The target is the alpha subunit of bacterial phenylalanyl-tRNA synthetase, the enzyme that attaches phenylalanine to its tRNA. The site spans several strands and their neighbouring loops and helices, mixing aromatic and aliphatic side chains with charged ones.

Here is the target sequence, which may represent a single domain: MQETGLEAELYFLNHYKNIKTFSNGHLKDMRLFGDGYDFYIQTNKQAFLVEVKGIRDKQGALRLTQKEYDQAQAYSHDYVLVVVLNLSEKPYLLSIANPLKHLEFKVCERKQKSILEYHLIGQIK

We start from this 63-residue minibinder: MWKVYLRYRGREIEIEVRTPEEVVEELRRRGFDPREVRIVPVRNFELPPEVVDRIIDILGEFR

Folding the sequences together gives this model.
Amino acid sequence: MQETGLEAELYFLNHYKNIKTFSNGHLKDMRLFGDGYDFYIQTNKQAFLVEVKGIRDKQGALRLTQKEYDQAQAYSHDYVLVVVLNLSEKPYLLSIANPLKHLEFKVCERKQKSILEYHLIGQIK
Amino acid sequence: MWKVYLRYRGREIEIEVRTPEEVVEELRRRGFDPREVRIVPVRNFELPPEVVDRIIDILGEFR
């Protein structure tokens, strides 16, 4: 479980400069601050809030916490969802700026904790 | 002198500091609780990255 997320984050850290919008970027690790994104990347044109998700296969389910969803909504085009796919073999990156415009999520309540989560309708691929 | 954009209780504020280390003192001088202040990274992209990083870390010590 956490192993998949850590693998995705490590892959992203080693390869994010292959994404054109991040290629000259300065990265700050934000994972310990609990602010709804993993990394902040500053370029000469703008700054990005980046959330990284990992999937072992070439497609799969995604979810966002309430905080991640709120930040994606608040920062729209400056919020980038990066999905690291195919972690079981040769991983690759999918980058989605303003993910709430391009992906549909349904809200799900975890009854025992009164916590909302947002699940992608369909599969990312 | 650096102009720094921050968020306090849902509202954007700006302060001016000579160094990142002055951020907490300047916030207190203006009556803001540093524990409730967050940086607005996307508004500060023109600052040197090391300055933004330091301000993030300094404010993080109060969380």

All the structures and outcomes we will see are predictions, untested by experiment. The binder meets the target through a long loop, its second helix and its tail. Each trial modifies the best design so far, the incumbent, and is judged against it.

Trial 1 is F45E/I56F. Binder Phe45 rests against target Lys45 and Gln46, and its backbone hydrogen-bonds to target Gln42; helix residue Ile56 touches target Lys28, Met30 and Phe33. Computed binding goes down sharply, and the variant cannot be placed reliably. Either the new charge or the added bulk could be responsible.

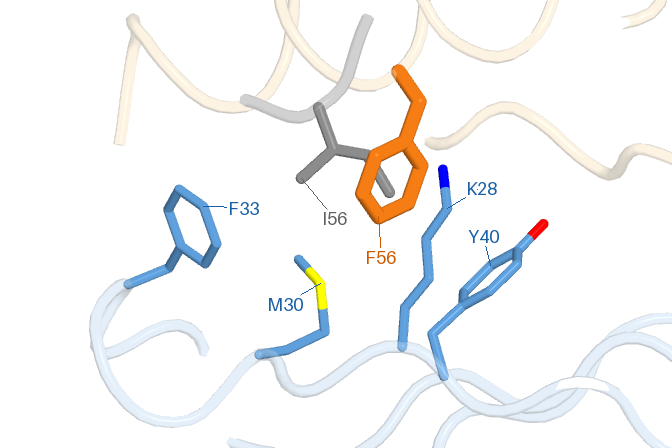
I56F beside target Lys28, Met30 and Phe33, with the old side chain gray, the new one orange and target residues blue. Only one of the repeated predictions is pictured each time, with dashes for its possible hydrogen bonds; the description keeps to bonds found in a majority of the models.

Trial 2, F45Q, changes only that loop phenylalanine beside target Lys45 and Gln46. Predicted binding is reduced, with no dependable binding geometry. Glutamine apparently cannot make up for the ring's packing in this setting.

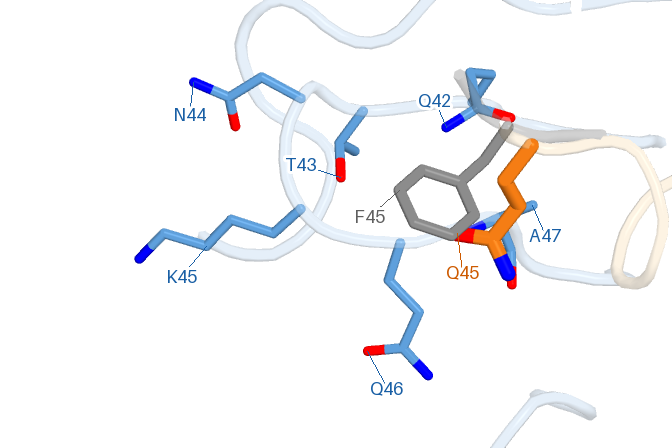
F45Q beside the target stretch from Gln42 to Ala47.

Trial 3 is V40Y/V52W/D53Y. Binder Val40 grazes target Tyr75, while on the helix Val52 touches target Tyr40, and Asp53 hydrogen-bonds to target His26 and meets Lys28. Predicted binding is essentially unchanged, so the incumbent stays. The tryptophan hydrogen-bonds to target Tyr40 and binder Tyr53 to the His26 backbone, but binder Arg38 loses its salt bridge with target Asp35. Gains and losses may cancel.

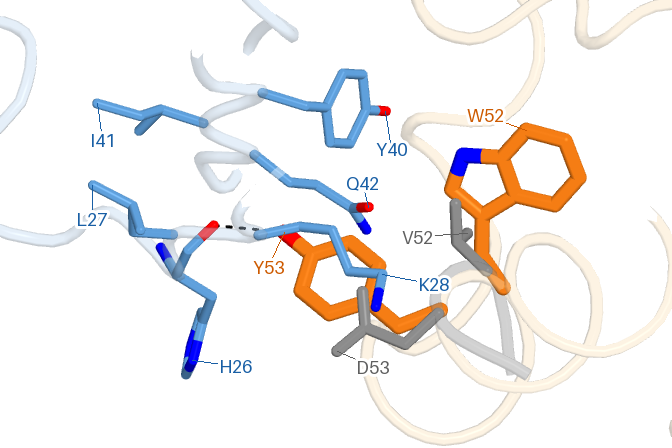
D53Y and V52W with target His26, Lys28 and Tyr40.

Trial 4, F45P/G60R, replaces the ring beside target Lys45 and a helix glycine that just reaches target Phe33. The variant is inferior by the score, and its placement is uncertain. Proline restricts the backbone and removes its amide hydrogen, which may disturb the loop, though the arginine could also contribute.

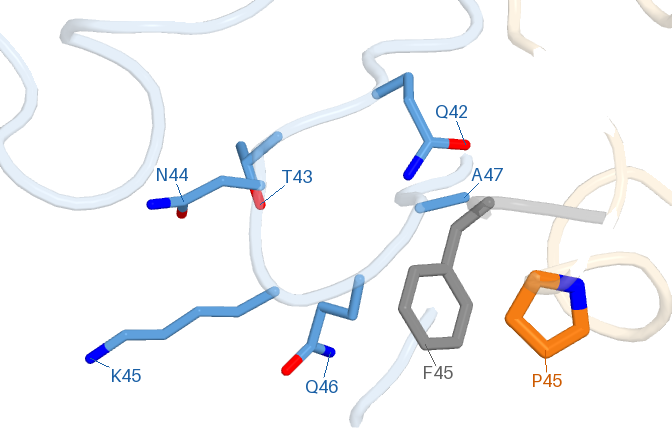
F45P with target residues Gln42 through Ala47.

Trial 5 is N44Q/P49M/R63H. Binder Asn44 brushes target Gln42, the helix's Pro49 lies against target His26 and Gln42, and the terminal Arg63 touches target Phe33 and pairs with Asp35. The modelled interface deteriorates. No trustworthy contacts emerge, but losing the terminal salt bridge is a plausible cost.

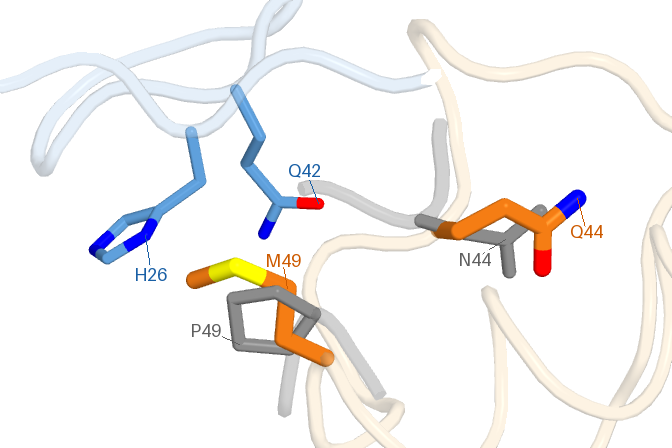
P49M and N44Q near target His26 and Gln42.

Trial 6, N44K/F45R/D57E, alters two loop residues near target Gln42, along with the helix aspartate that forms a salt bridge with target Lys28. Computed binding goes down, leaving the arrangement unresolved. Two new positive charges near target Lys45 may be unwelcome.

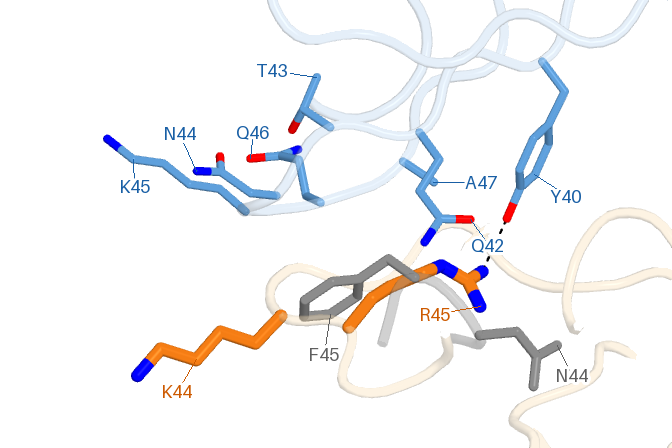
F45R and N44K near target Gln42, Lys45 and Gln46.

Trial 7 isolates D57E, at the partner of target Lys28. This too is inferior by the score, with no reliable placement. Glutamate keeps the charge but adds a methylene, so the salt bridge may depend on reach. This substitution could also account for the previous result.

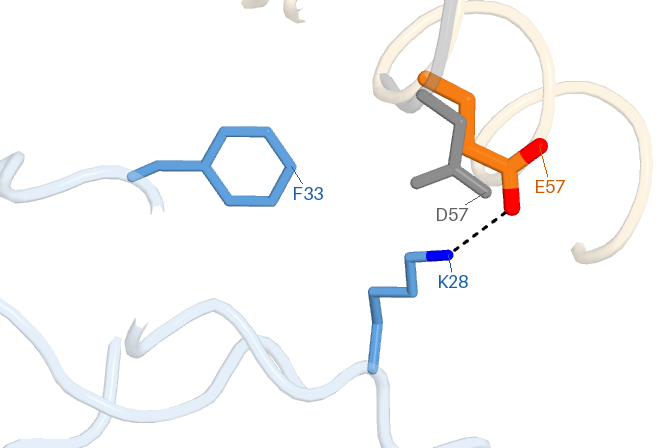
D57E with target Lys28 and Phe33.

Trial 8 is P41L/D53S. In the binder loop, Pro41 nestles against target Tyr40 and Leu49 and makes a backbone hydrogen bond to that tyrosine; binder Asp53 bonds to target His26. Predicted binding is reduced, and the complex is poorly defined. A looser loop or a lost histidine contact might explain it.

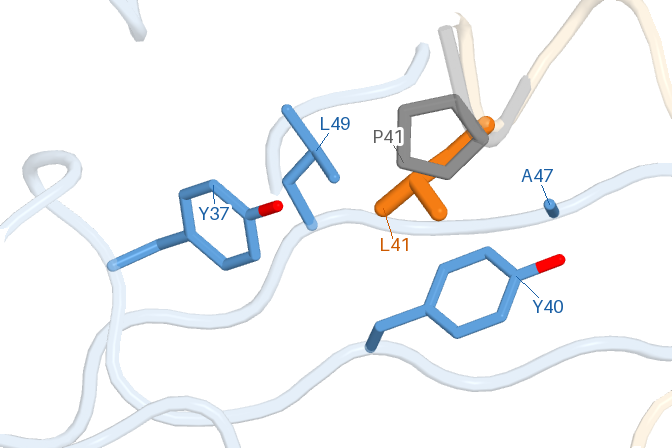
P41L, laid onto the earlier design's pose, near target Tyr40, Ala47 and Leu49.

Trial 9 combines V40M/L47N/D53L. Binder Val40 skims target Tyr75, the backbone of binder Leu47 bonds to target Gln42, and Asp53 engages target His26. The modelled interface deteriorates badly, with no credible docking. Leucine cannot supply aspartate's side-chain hydrogen bond, but we cannot separate the three effects.

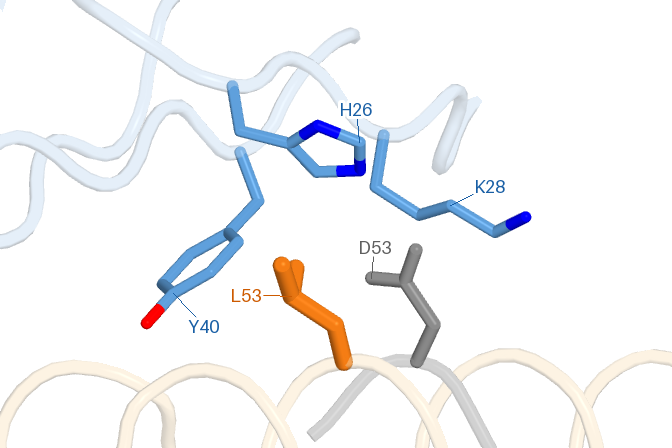
D53L among target His26, Lys28 and Tyr40.

Trial 10, P41N/D53E/D57S, replaces partners of target Tyr40, His26 and Lys28, respectively. Computed binding goes down steeply. The new contacts are unknown, although giving up both proline packing and a salt bridge seems likely to hurt.

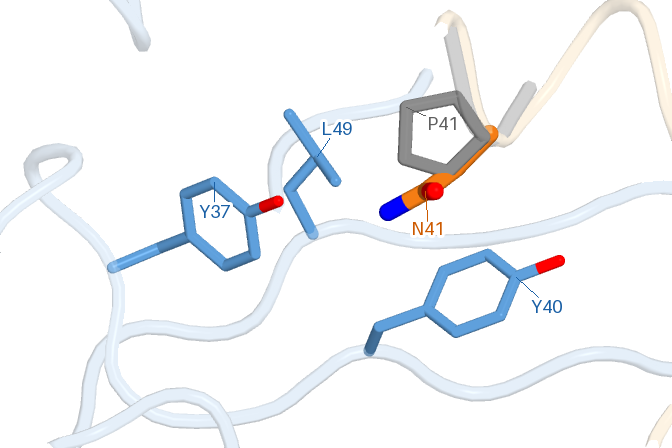
P41N, superimposed on the earlier design's pose, with target Tyr37, Tyr40 and Leu49.

Trial 11 is P49Y, at the helix position touching target His26 and Gln42. Predicted binding is about the same, so the starting design remains the incumbent. Tyrosine keeps only the histidine contact, while binder Arg63 gains a hydrogen bond to the target's Phe33 backbone. The larger ring seems to offer no net benefit.

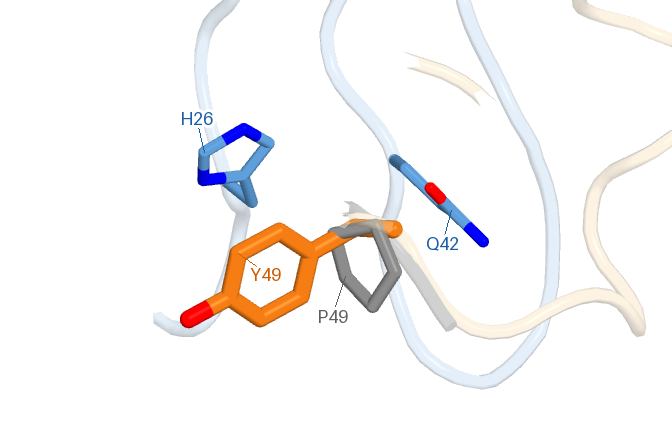
P49Y beside target His26 and Gln42.

Trial 12, V42R, changes a loop valine lying against target Ala47, Tyr75 and Asp78. Predicted binding is greatly improved, and this becomes the incumbent. Arginine forms a salt bridge with Asp78, binder Pro41 gains packing against target Ala47 and Tyr75, and binder Ile39 meets target Tyr40. A long, positive side chain probably suits this acidic spot better and lets the neighbouring loop settle.

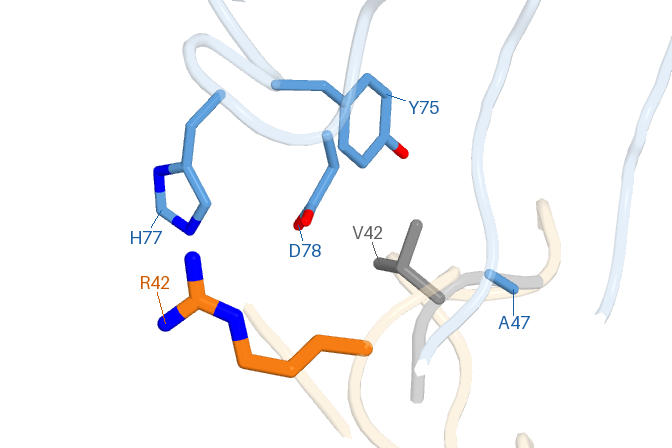
V42R with target Ala47, Tyr75 and Asp78.

Trial 13 is I56L. In the incumbent, this helix isoleucine touches target Lys28, Met30, Phe33 and Tyr40. Computed binding goes up, and we keep the substitution. Leucine retains all but the Phe33 contact, and the backbone of binder Ile39 gains a hydrogen bond to target Tyr75. Moving the side-chain branch outward may improve the fit, and leucine generally favours helices.

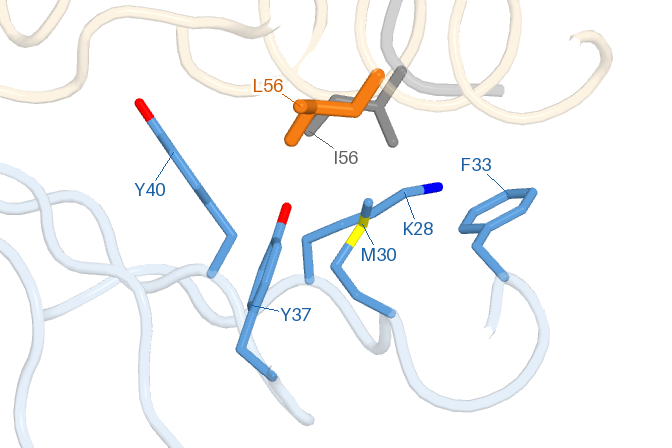
I56L among target Lys28, Met30, Phe33 and Tyr40.

Trial 14, R42K/N44P, replaces the arginine paired with target Asp78 and the asparagine grazing target Gln42. The result is far inferior by the score. Lysine preserves the salt bridge, while proline makes no lasting contact. Other contacts shift both ways, with binder Phe45 losing its hold on target Gln42 and Lys45. Proline may distort the loop, or arginine's broader head may matter; keeping the charge pair is evidently not enough.

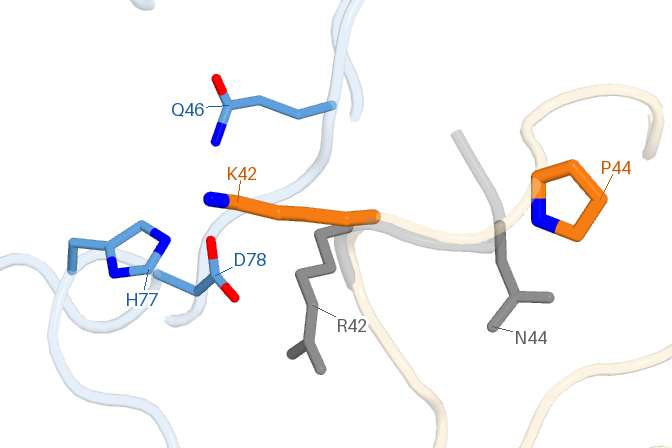
R42K and N44P near target Gln46, His77 and Asp78.

Trial 15 is R42E/F45Y. Binder Arg42 pairs with target Asp78, and Phe45 now lies along target Asn44, Lys45 and Gln46. Predicted binding is strongly reduced, and no convincing complex emerges. Repulsion between glutamate and Asp78 is the natural suspect, though the tyrosine is not tested separately.

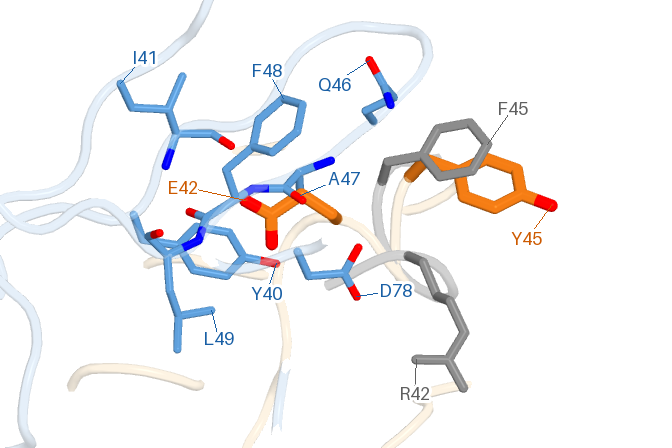
F45Y and R42E, laid onto the earlier design's pose, with target Gln46, Ala47 and Asp78.

Trial 16 is I39L/F45N/P49L. Binder Ile39 contacts target Tyr40 and Tyr75, Phe45 lines the target loop around Lys45, and Pro49 meets target His26 and Gln42. The modelled interface improves, and all three substitutions carry forward. Binder Leu39 only brushes the tyrosines, the new asparagine hydrogen-bonds to the target's Lys45 backbone, and binder Leu49 keeps proline's partners. Binder Pro41 trades packing on target Tyr40 for a backbone-to-backbone bond with target Ala47, while the loop's backbone bonds to target Gln42 disappear. A reseated loop may explain why phenylalanine is dispensable here, but no single substitution earns the credit.

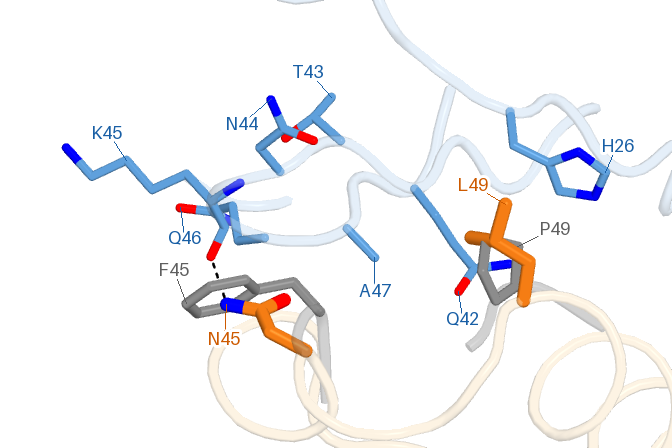
F45N and P49L with target His26, Gln42 and Lys45.

Trial 17, F32I/V40A, changes two binder loop residues that have no persistent target contact in the incumbent. Computed binding goes up markedly, and both are kept. Ile32 still makes no steady contact, but the backbone of binder Ala40 hydrogen-bonds to target Tyr40. Binder Asn45 moves its hydrogen bond to the target's Asn44 backbone and leans on target Lys45. These modest shifts hardly explain so large a gain; the binder's own packing may contribute.

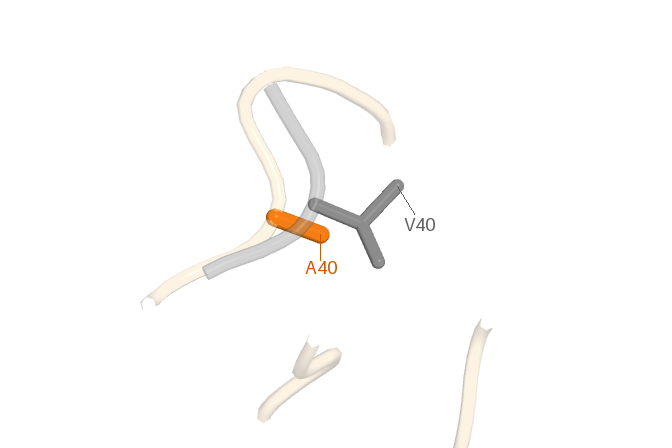
V40A, with no target residue close enough to be drawn.

The best design therefore carries F32I/I39L/V40A/V42R/F45N/P49L/I56L. It is far superior to the start by the score, and its interface is predicted with confidence.

Its sequence is: MWKVYLRYRGREIEIEVRTPEEVVEELRRRGIDPREVRLAPRRNNELPLEVVDRILDILGEFR

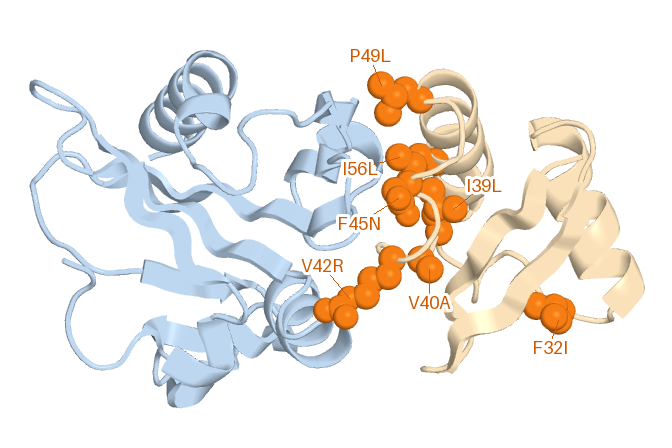
The whole final complex, with the target pale blue, the binder pale orange and side chains that differ from the start as orange spheres.

So what does this target want? In the binder loop, the predictions favour arginine at 42, facing target Asp78, the clearest gain from a single substitution. Beside it, they favour proline at 41 against target Ala47, Leu49 and Tyr75, with the loop backbone bonding to target Tyr40 and Ala47. A small residue at binder position 40 and a short hydrogen-bonding one at 45 fit this arrangement, though each is supported only in combination.

Along the binder helix, the predictions favour leucine at 56 against target Lys28, Met30 and Tyr40, flanked by Asp53 for target His26 and Asp57 for target Lys28. Position 49 accepts several side chains that pack against that histidine. Binder Arg38 and Arg63 complete the interface by pairing with target Asp35.

They argue against glutamate at binder position 57 and glutamine at 45 and, less directly, against an acid at 42, replacing Pro41, or adding proline at 44 or 45. Even a conservative substitution deserves care here, because side-chain length and branching both move predicted binding.